Interviewer: The starting design is a nanobody against an HPt domain-containing protein from Gillisia.

The target sequence is: MPELPTLDTIKEISSGDKKFEKRLVSIIKRELPLEIEQYNKDFEADSLKKVADIVHKLNHKINIFGLGEGSRKAVDFENELRSGSSEMKNEFDAILETMSRFLNTL

The nanobody sequence is: EVQLVESGGGLVQAGESLRLSCAASGSLKNVIAVGWYRQPPGKQREGVAAIVPGVGDLYAESVKGRFAISKANAKNTVYLQMNSLRPEDTAVYYCKVTNITGSYWGQGTQVTVSS

Modelled complex:
Amino acid sequence: MPELPTLDTIKEISSGDKKFEKRLVSIIKRELPLEIEQYNKDFEADSLKKVADIVHKLNHKINIFGLGEGSRKAVDFENELRSGSSEMKNEFDAILETMSRFLNTL
Amino acid sequence: EVQLVESGGGLVQAGESLRLSCAASGSLKNVIAVGWYRQPPGKQREGVAAIVPGVGDLYAESVKGRFAISKANAKNTVYLQMNSLRPEDTAVYYCKVTNITGSYWGQGTQVTVSS
């Protein structure tokens, strides 16, 4: 079955504090689109080292959404980018779309 | 499994400072989050501060500007610097670490702030 994002980790961090939860979600809602935009810009510029750095940052949010398989793929993609290759781009882009779609339902 | 031991609590007067420490039995380098939570007398446990890598530091509104969370990965220790303490900060303070396997809590340390 395909892996689906959840709020379980965010709720775990918040430990029942709804104000804490809303603040964490609010920060992620602001940051994720900006990080995806930077990822696309760095890729368009063929700056694979910079792409690897932003993939590393995006992986934190992948983990926060509970996408364990996606996080493993993000690590592999980051390593690939630092080696000068980008064959996993389509797989990684699918993870970003999954997170963006989920975030829009919140 | 991560074991956590809080220290640094005590009895202080309003306006004074305390620094809480949380020693972890394992590495804090790759955690999803570390944080401090408190349970005031007769109330539910509430979030105080957290470090969430890749997102930033979170603070409860009531402590923002007075408290500062930090992490020393080399010492496997999380700190909470509590300045300008108020009687309403009186609570048992708990350290929590969240990683891929779950969340782990310390046993708590009492902070009592008298008028």

How does it sit?

Designer: It lies against a mostly helical surface. Every structure and outcome here is a model's prediction, with nothing measured in an assay. Numbering runs sequentially along each chain, without an antibody scheme.

CDR2 covers a hydrophobic patch, with A50, V52, V55 and L58 against the target's I13, F20, L24 and I27. The backbones of its P53 and G54 hydrogen-bond to target H60 and K61. In CDR3, K96 and S103 hydrogen-bond to target E12, while framework Y37 and W105 rest on target S15.

Interviewer: What does V55Y do?

Designer: It is predicted to weaken binding greatly. Valine touches target L24 and I27, and tyrosine also reaches I28, K61 and I64. However, binder G54 loses its hydrogen bond to K61 and L58 leaves L24, suggesting that the ring displaces the loop.

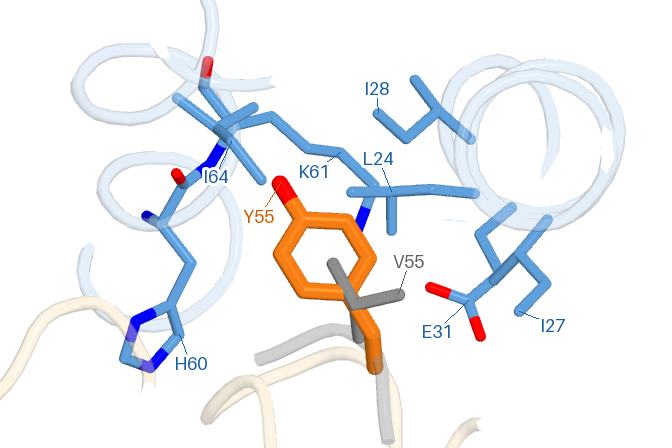
V55Y is shown near target L24, I27 and K61, with the old side chain gray, the new one orange and target residues blue. Only one of the repeated predictions is pictured each time, with dashes for its possible hydrogen bonds; some don't hold up in repeat predictions, and the text doesn't count them.

Interviewer: And T98V, in CDR3?

Designer: Predicted affinity is higher, so this becomes the parent sequence. Threonine only grazes target E12, whereas valine packs against E12 and I13. Exchanging a hydroxyl for a methyl probably suits the nonpolar I13.

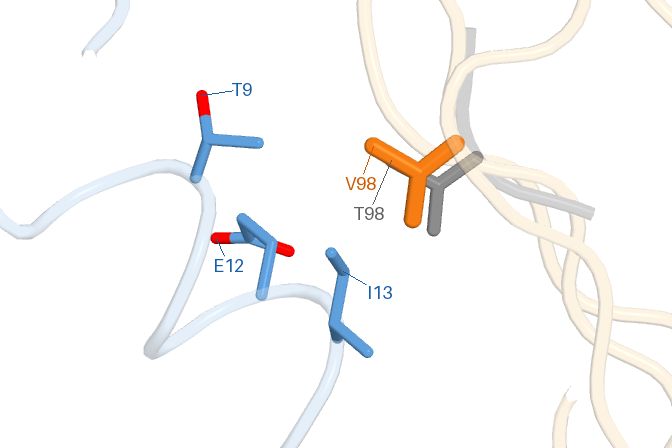
T98V is shown with target T9, E12 and I13.

Interviewer: What about V55N?

Designer: It is predicted to be tolerated, without a gain, so valine stays. Asparagine trades packing on target I27 for packing and a hydrogen bond with K61. This position apparently accepts a compact polar group.

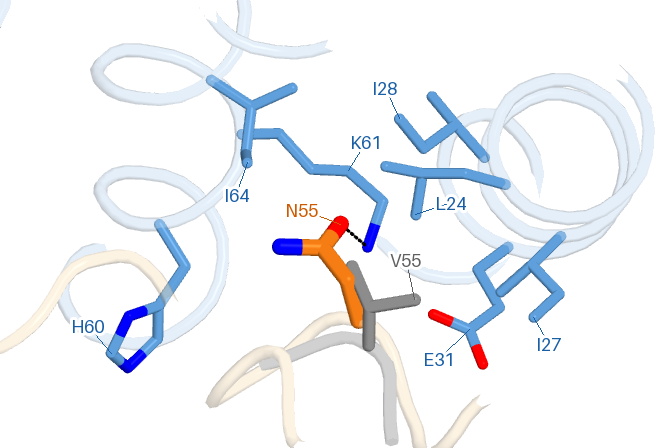
V55N is shown with target residues including I27 and K61.

Interviewer: How do I32V, V55I and S103T fare together?

Designer: This design is predicted to bind far worse. Isoleucine 55 touches more of the target, but CDR1 position 32 loses its packing on T9 and N63, and V98 loses I13. T103 still bonds to target E12. No single substitution can be blamed.

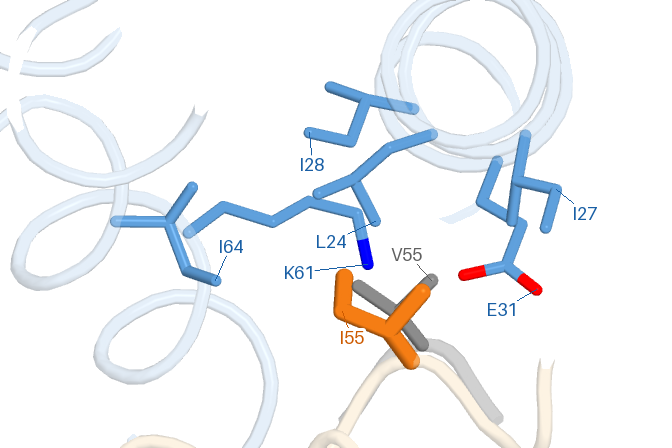
V55I is shown with target L24, I27, I28 and K61.

Interviewer: And V55T with I100K?

Designer: The pair is expected to enhance affinity and joins the parent sequence. T55 touches the target only lightly, and K100 in CDR3 makes no steady contact. Nearby, binder V52 gains target I64 and the G56 backbone bonds to E31, although V98 loses I13. CDR2 may settle more favorably, but the two effects are not separated.

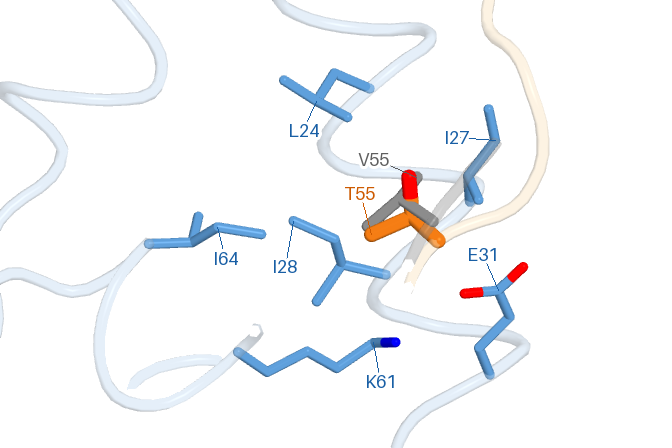
V55T is shown with target I27, E31 and I64.

Interviewer: What happens with A33S and P53G?

Designer: Predicted affinity is about the same, and neither is kept. Serine in CDR1 packs on target I13 as alanine does. Glycine loses proline's backbone bond to H60, perhaps offset by added packing elsewhere on T9, I13 and L24.

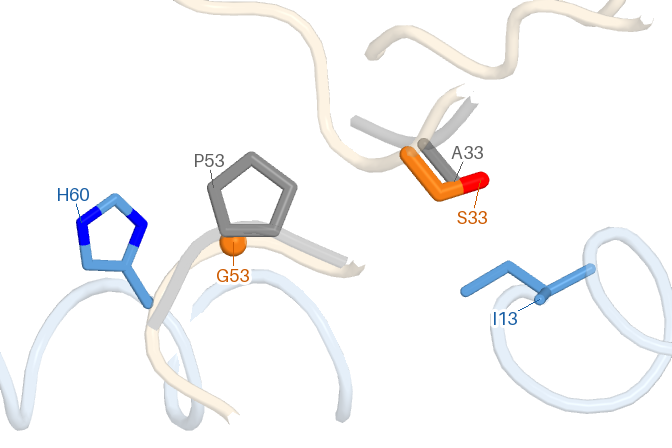
P53G and A33S are shown with target I13 and H60.

Interviewer: What about G56F, in CDR2?

Designer: It is predicted to be damaging. The backbone bond to target E31 survives, and the ring finds no packing partner. The contacts do not explain the decline.

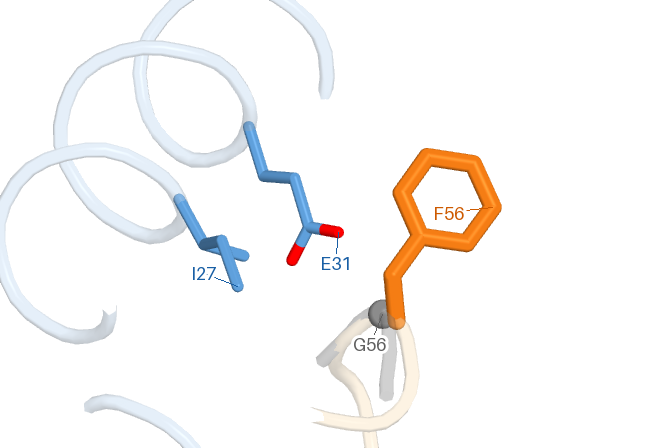
G56F is shown with target I27 and E31.

Interviewer: Suppose N30G accompanies A33S and P53G.

Designer: The trio is predicted to be tolerated, leaving the parent sequence unchanged. CDR1 position 30 has no lasting target contact as either residue. Again, S33 keeps target I13 and G53 loses the bond to H60.

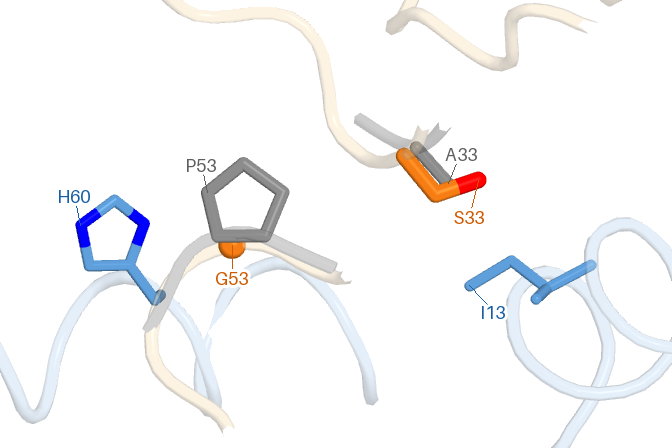
P53G and A33S are shown beside target I13 and H60.

Interviewer: How does G54T do?

Designer: It is expected to reduce affinity sharply. Threonine packs on target I28, H60, K61 and I64, and bonds to the H60 backbone in place of glycine's bond to K61. Meanwhile, binder Y37 and A50 both leave F20, and V52 leaves I64. The branched side chain may shift the nanobody off useful packing.

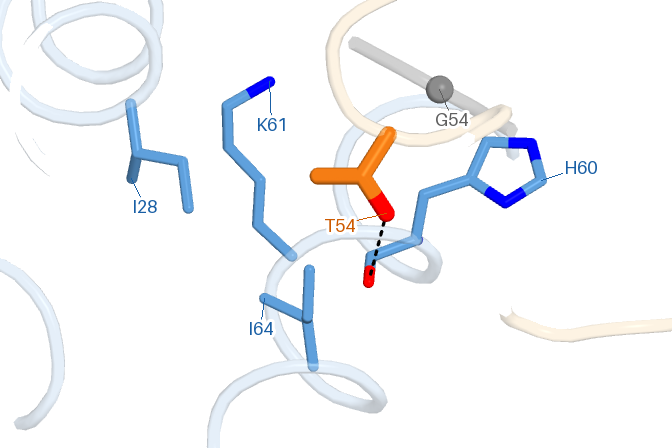
G54T is shown with target I28, H60, K61 and I64.

Interviewer: And G54S, L58K and Y59F together?

Designer: Predicted affinity is far lower. The nanobody takes a different pose, losing the backbone bonds from 54 to target K61 and from 59 to R23, plus all of L58's packing. Lysine would suit that hydrophobic patch beside positive R23 poorly, though it is only one suspect.

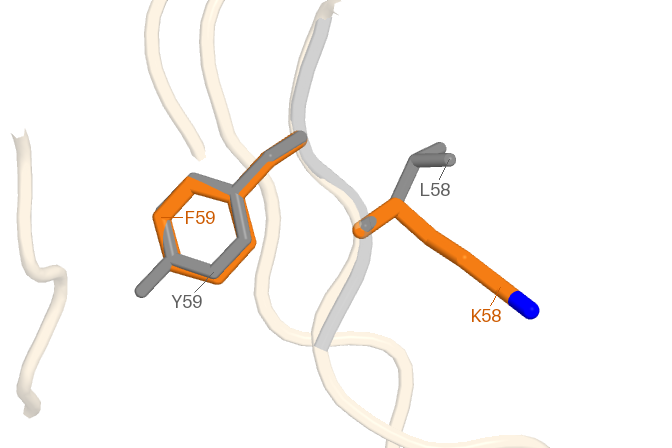
L58K and Y59F are shown with the old binder laid onto the new pose and no target residue close enough to draw.

Interviewer: What about T55K?

Designer: It is predicted to be severely damaging. Threonine brushes target I27, I28, E31, K61 and I64, but lysine yields no reliable pose. A long, positive side chain near K61 may be hard to accommodate.

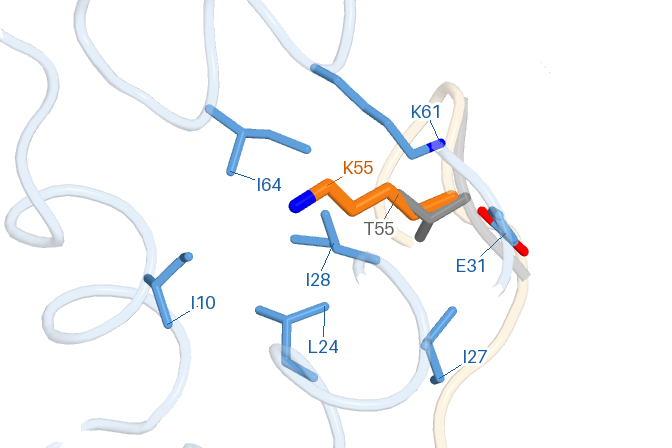
T55K is laid onto the earlier design's pose, near target I27, E31 and K61.

Interviewer: How about I32L, A33S and G56T?

Designer: Together they are predicted to strengthen binding, and all enter the parent sequence. L32 packs on target T9, which isoleucine only skims, S33 keeps I13, and V98 regains I13. T56 retains the backbone bond to E31 and adds a second hydrogen bond, a natural pairing of hydroxyl and carboxylate. The credit belongs to the group.

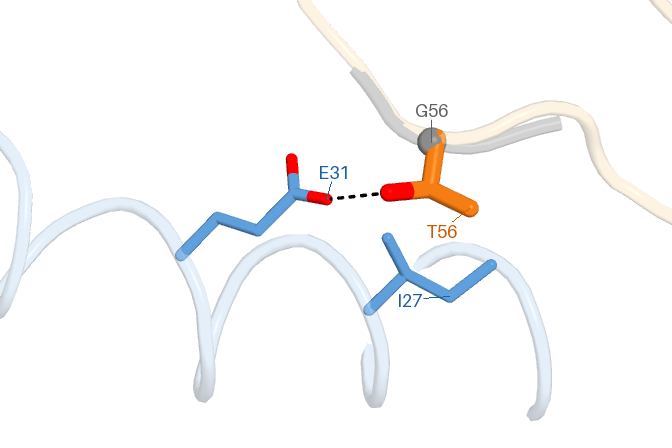
G56T is shown with target I27 and E31.

Interviewer: And L32P, T55S and L58E?

Designer: That design is predicted to bind much worse. All three positions lose steady contact, giving up target T9 and the patch around F20 and I27. Charge at 58 is plausibly costly, but proline could also distort CDR1.

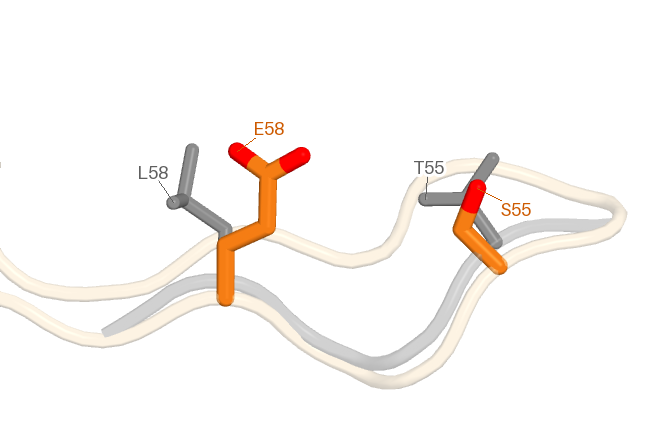
L58E and T55S are shown with the old binder laid onto the new pose and no target residue near enough to draw.

Interviewer: What do G54D and S103K do?

Designer: They leave predicted affinity essentially unchanged and are not adopted. D54 keeps the backbone bond to target K61, packs on K57 and H60, and bonds to H60, so this basic region can evidently accommodate an acidic side chain. K103 forms a salt bridge with target E12. Binder V52 and V98 both lose I13, possibly cancelling those gains.

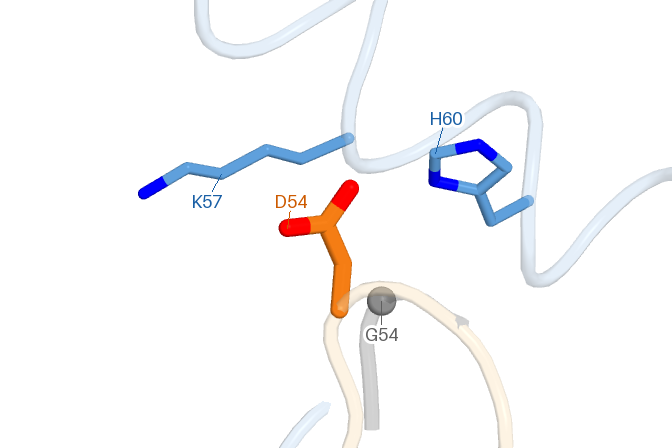
G54D is shown with target K57 and H60.

Interviewer: What about L32F?

Designer: It is predicted to be tolerated, and leucine stays. The ring keeps target T9 and reaches N63, so there seems to be room here, but little reward for filling it.

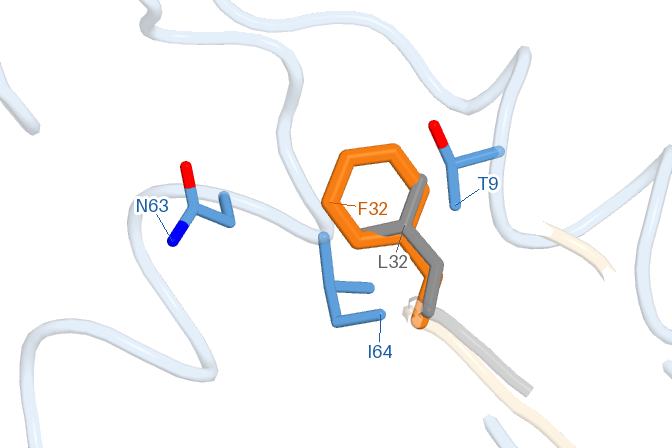
L32F is shown with target T9, N63 and I64.

Interviewer: And Y59N?

Designer: It is predicted to bind about as well, so tyrosine remains. Both residues bond to target R23 through their backbone, which probably makes the ring dispensable.

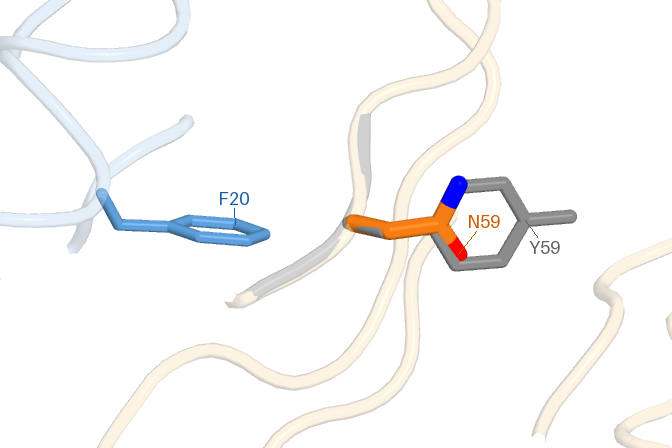
Y59N is shown with target F20.

Interviewer: How does A50E fare?

Designer: Predicted affinity is lower. Alanine packs on target F20, whereas glutamate touches I13 instead, and binder K96 loses its salt bridge and hydrogen bond with E12. A carboxylate likely fits poorly between these hydrophobic residues.

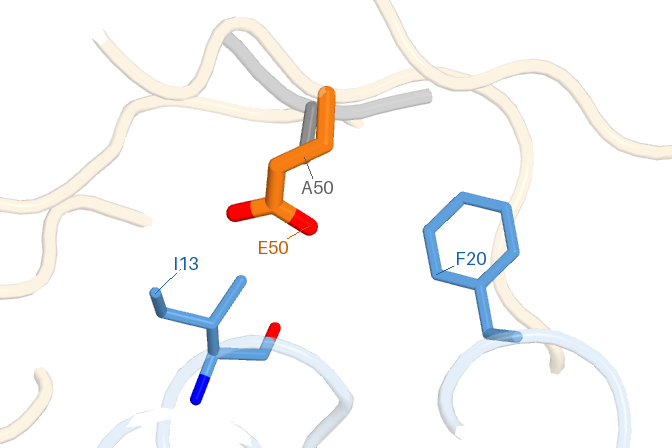
A50E is shown with target I13 and F20.

Interviewer: What about S33L with A50Y?

Designer: The pair is predicted to weaken binding substantially. L33 keeps target I13, and both new side chains touch F20. Yet framework Y37 loses its bond to the I13 backbone and its packing on S15 and F20. Their combined bulk may crowd it out.

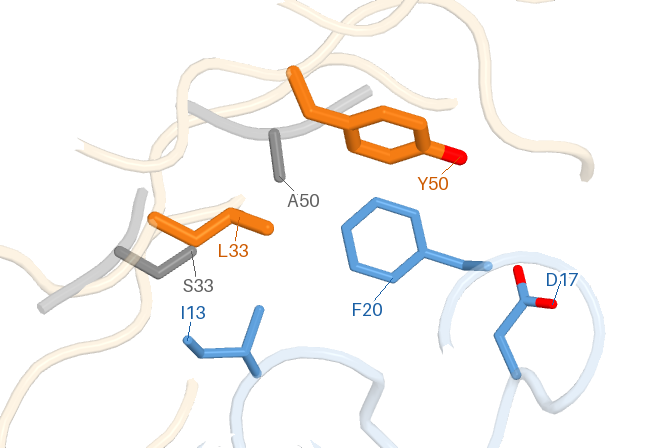
S33L and A50Y are shown with target I13, D17 and F20.

Interviewer: And T55S with L58V?

Designer: Predicted affinity holds roughly level, and the parent sequence stands. Serine exchanges packing on target I27 for hydrogen bonds to E31 and K61. Valine loses R23 but keeps F20, L24 and I27, suggesting that a smaller hydrophobic residue suffices.

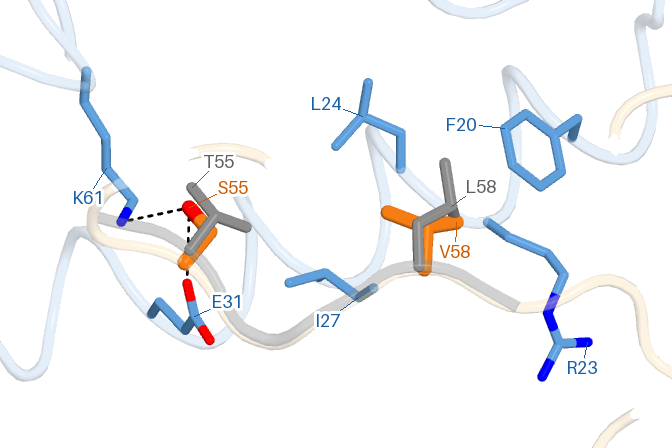
L58V and T55S are shown with target F20, L24, I27, E31 and K61.

Interviewer: Which design comes out best overall?

Designer: The one carrying I32L, A33S, V55T, G56T, T98V and I100K. It is predicted to bind far better than the start, with a confidently modelled interface.

Its sequence is: EVQLVESGGGLVQAGESLRLSCAASGSLKNVLSVGWYRQPPGKQREGVAAIVPGTTDLYAESVKGRFAISKANAKNTVYLQMNSLRPEDTAVYYCKVVNKTGSYWGQGTQVTVSS

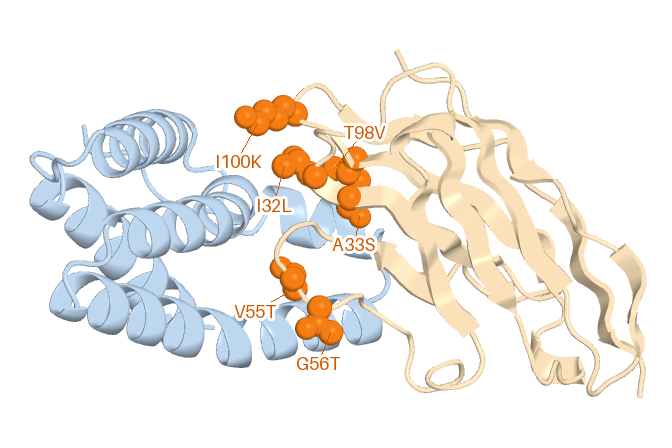
The final complex is shown with the target pale blue, the binder pale orange and side chains that differ from the start as orange spheres.

Interviewer: What does this target want from a binder?

Designer: The predictions favor covering its hydrophobic patch at I13, F20, L24 and I27 with modest side chains: small residues at binder positions 33 and 50, valine at 52 and 98, and leucine or valine at 58. Around that patch, the favored design has Y37 bonded to the target's I13 backbone, K96 and S103 engaging E12, T56 bonded to E31, and the backbones of 54 and 59 meeting K61 and R23.

Position 55 does best with a compact residue, polar or not, while 32 and 59 allow some variety. The predictions argue against tyrosine or lysine at 55, threonine at 54, phenylalanine at 56 and glutamate at 50. Combined substitutions also caution against charge at 58 and bulk at both 33 and 50. Extra contacts at one position are a poor bargain when its neighbors lose theirs.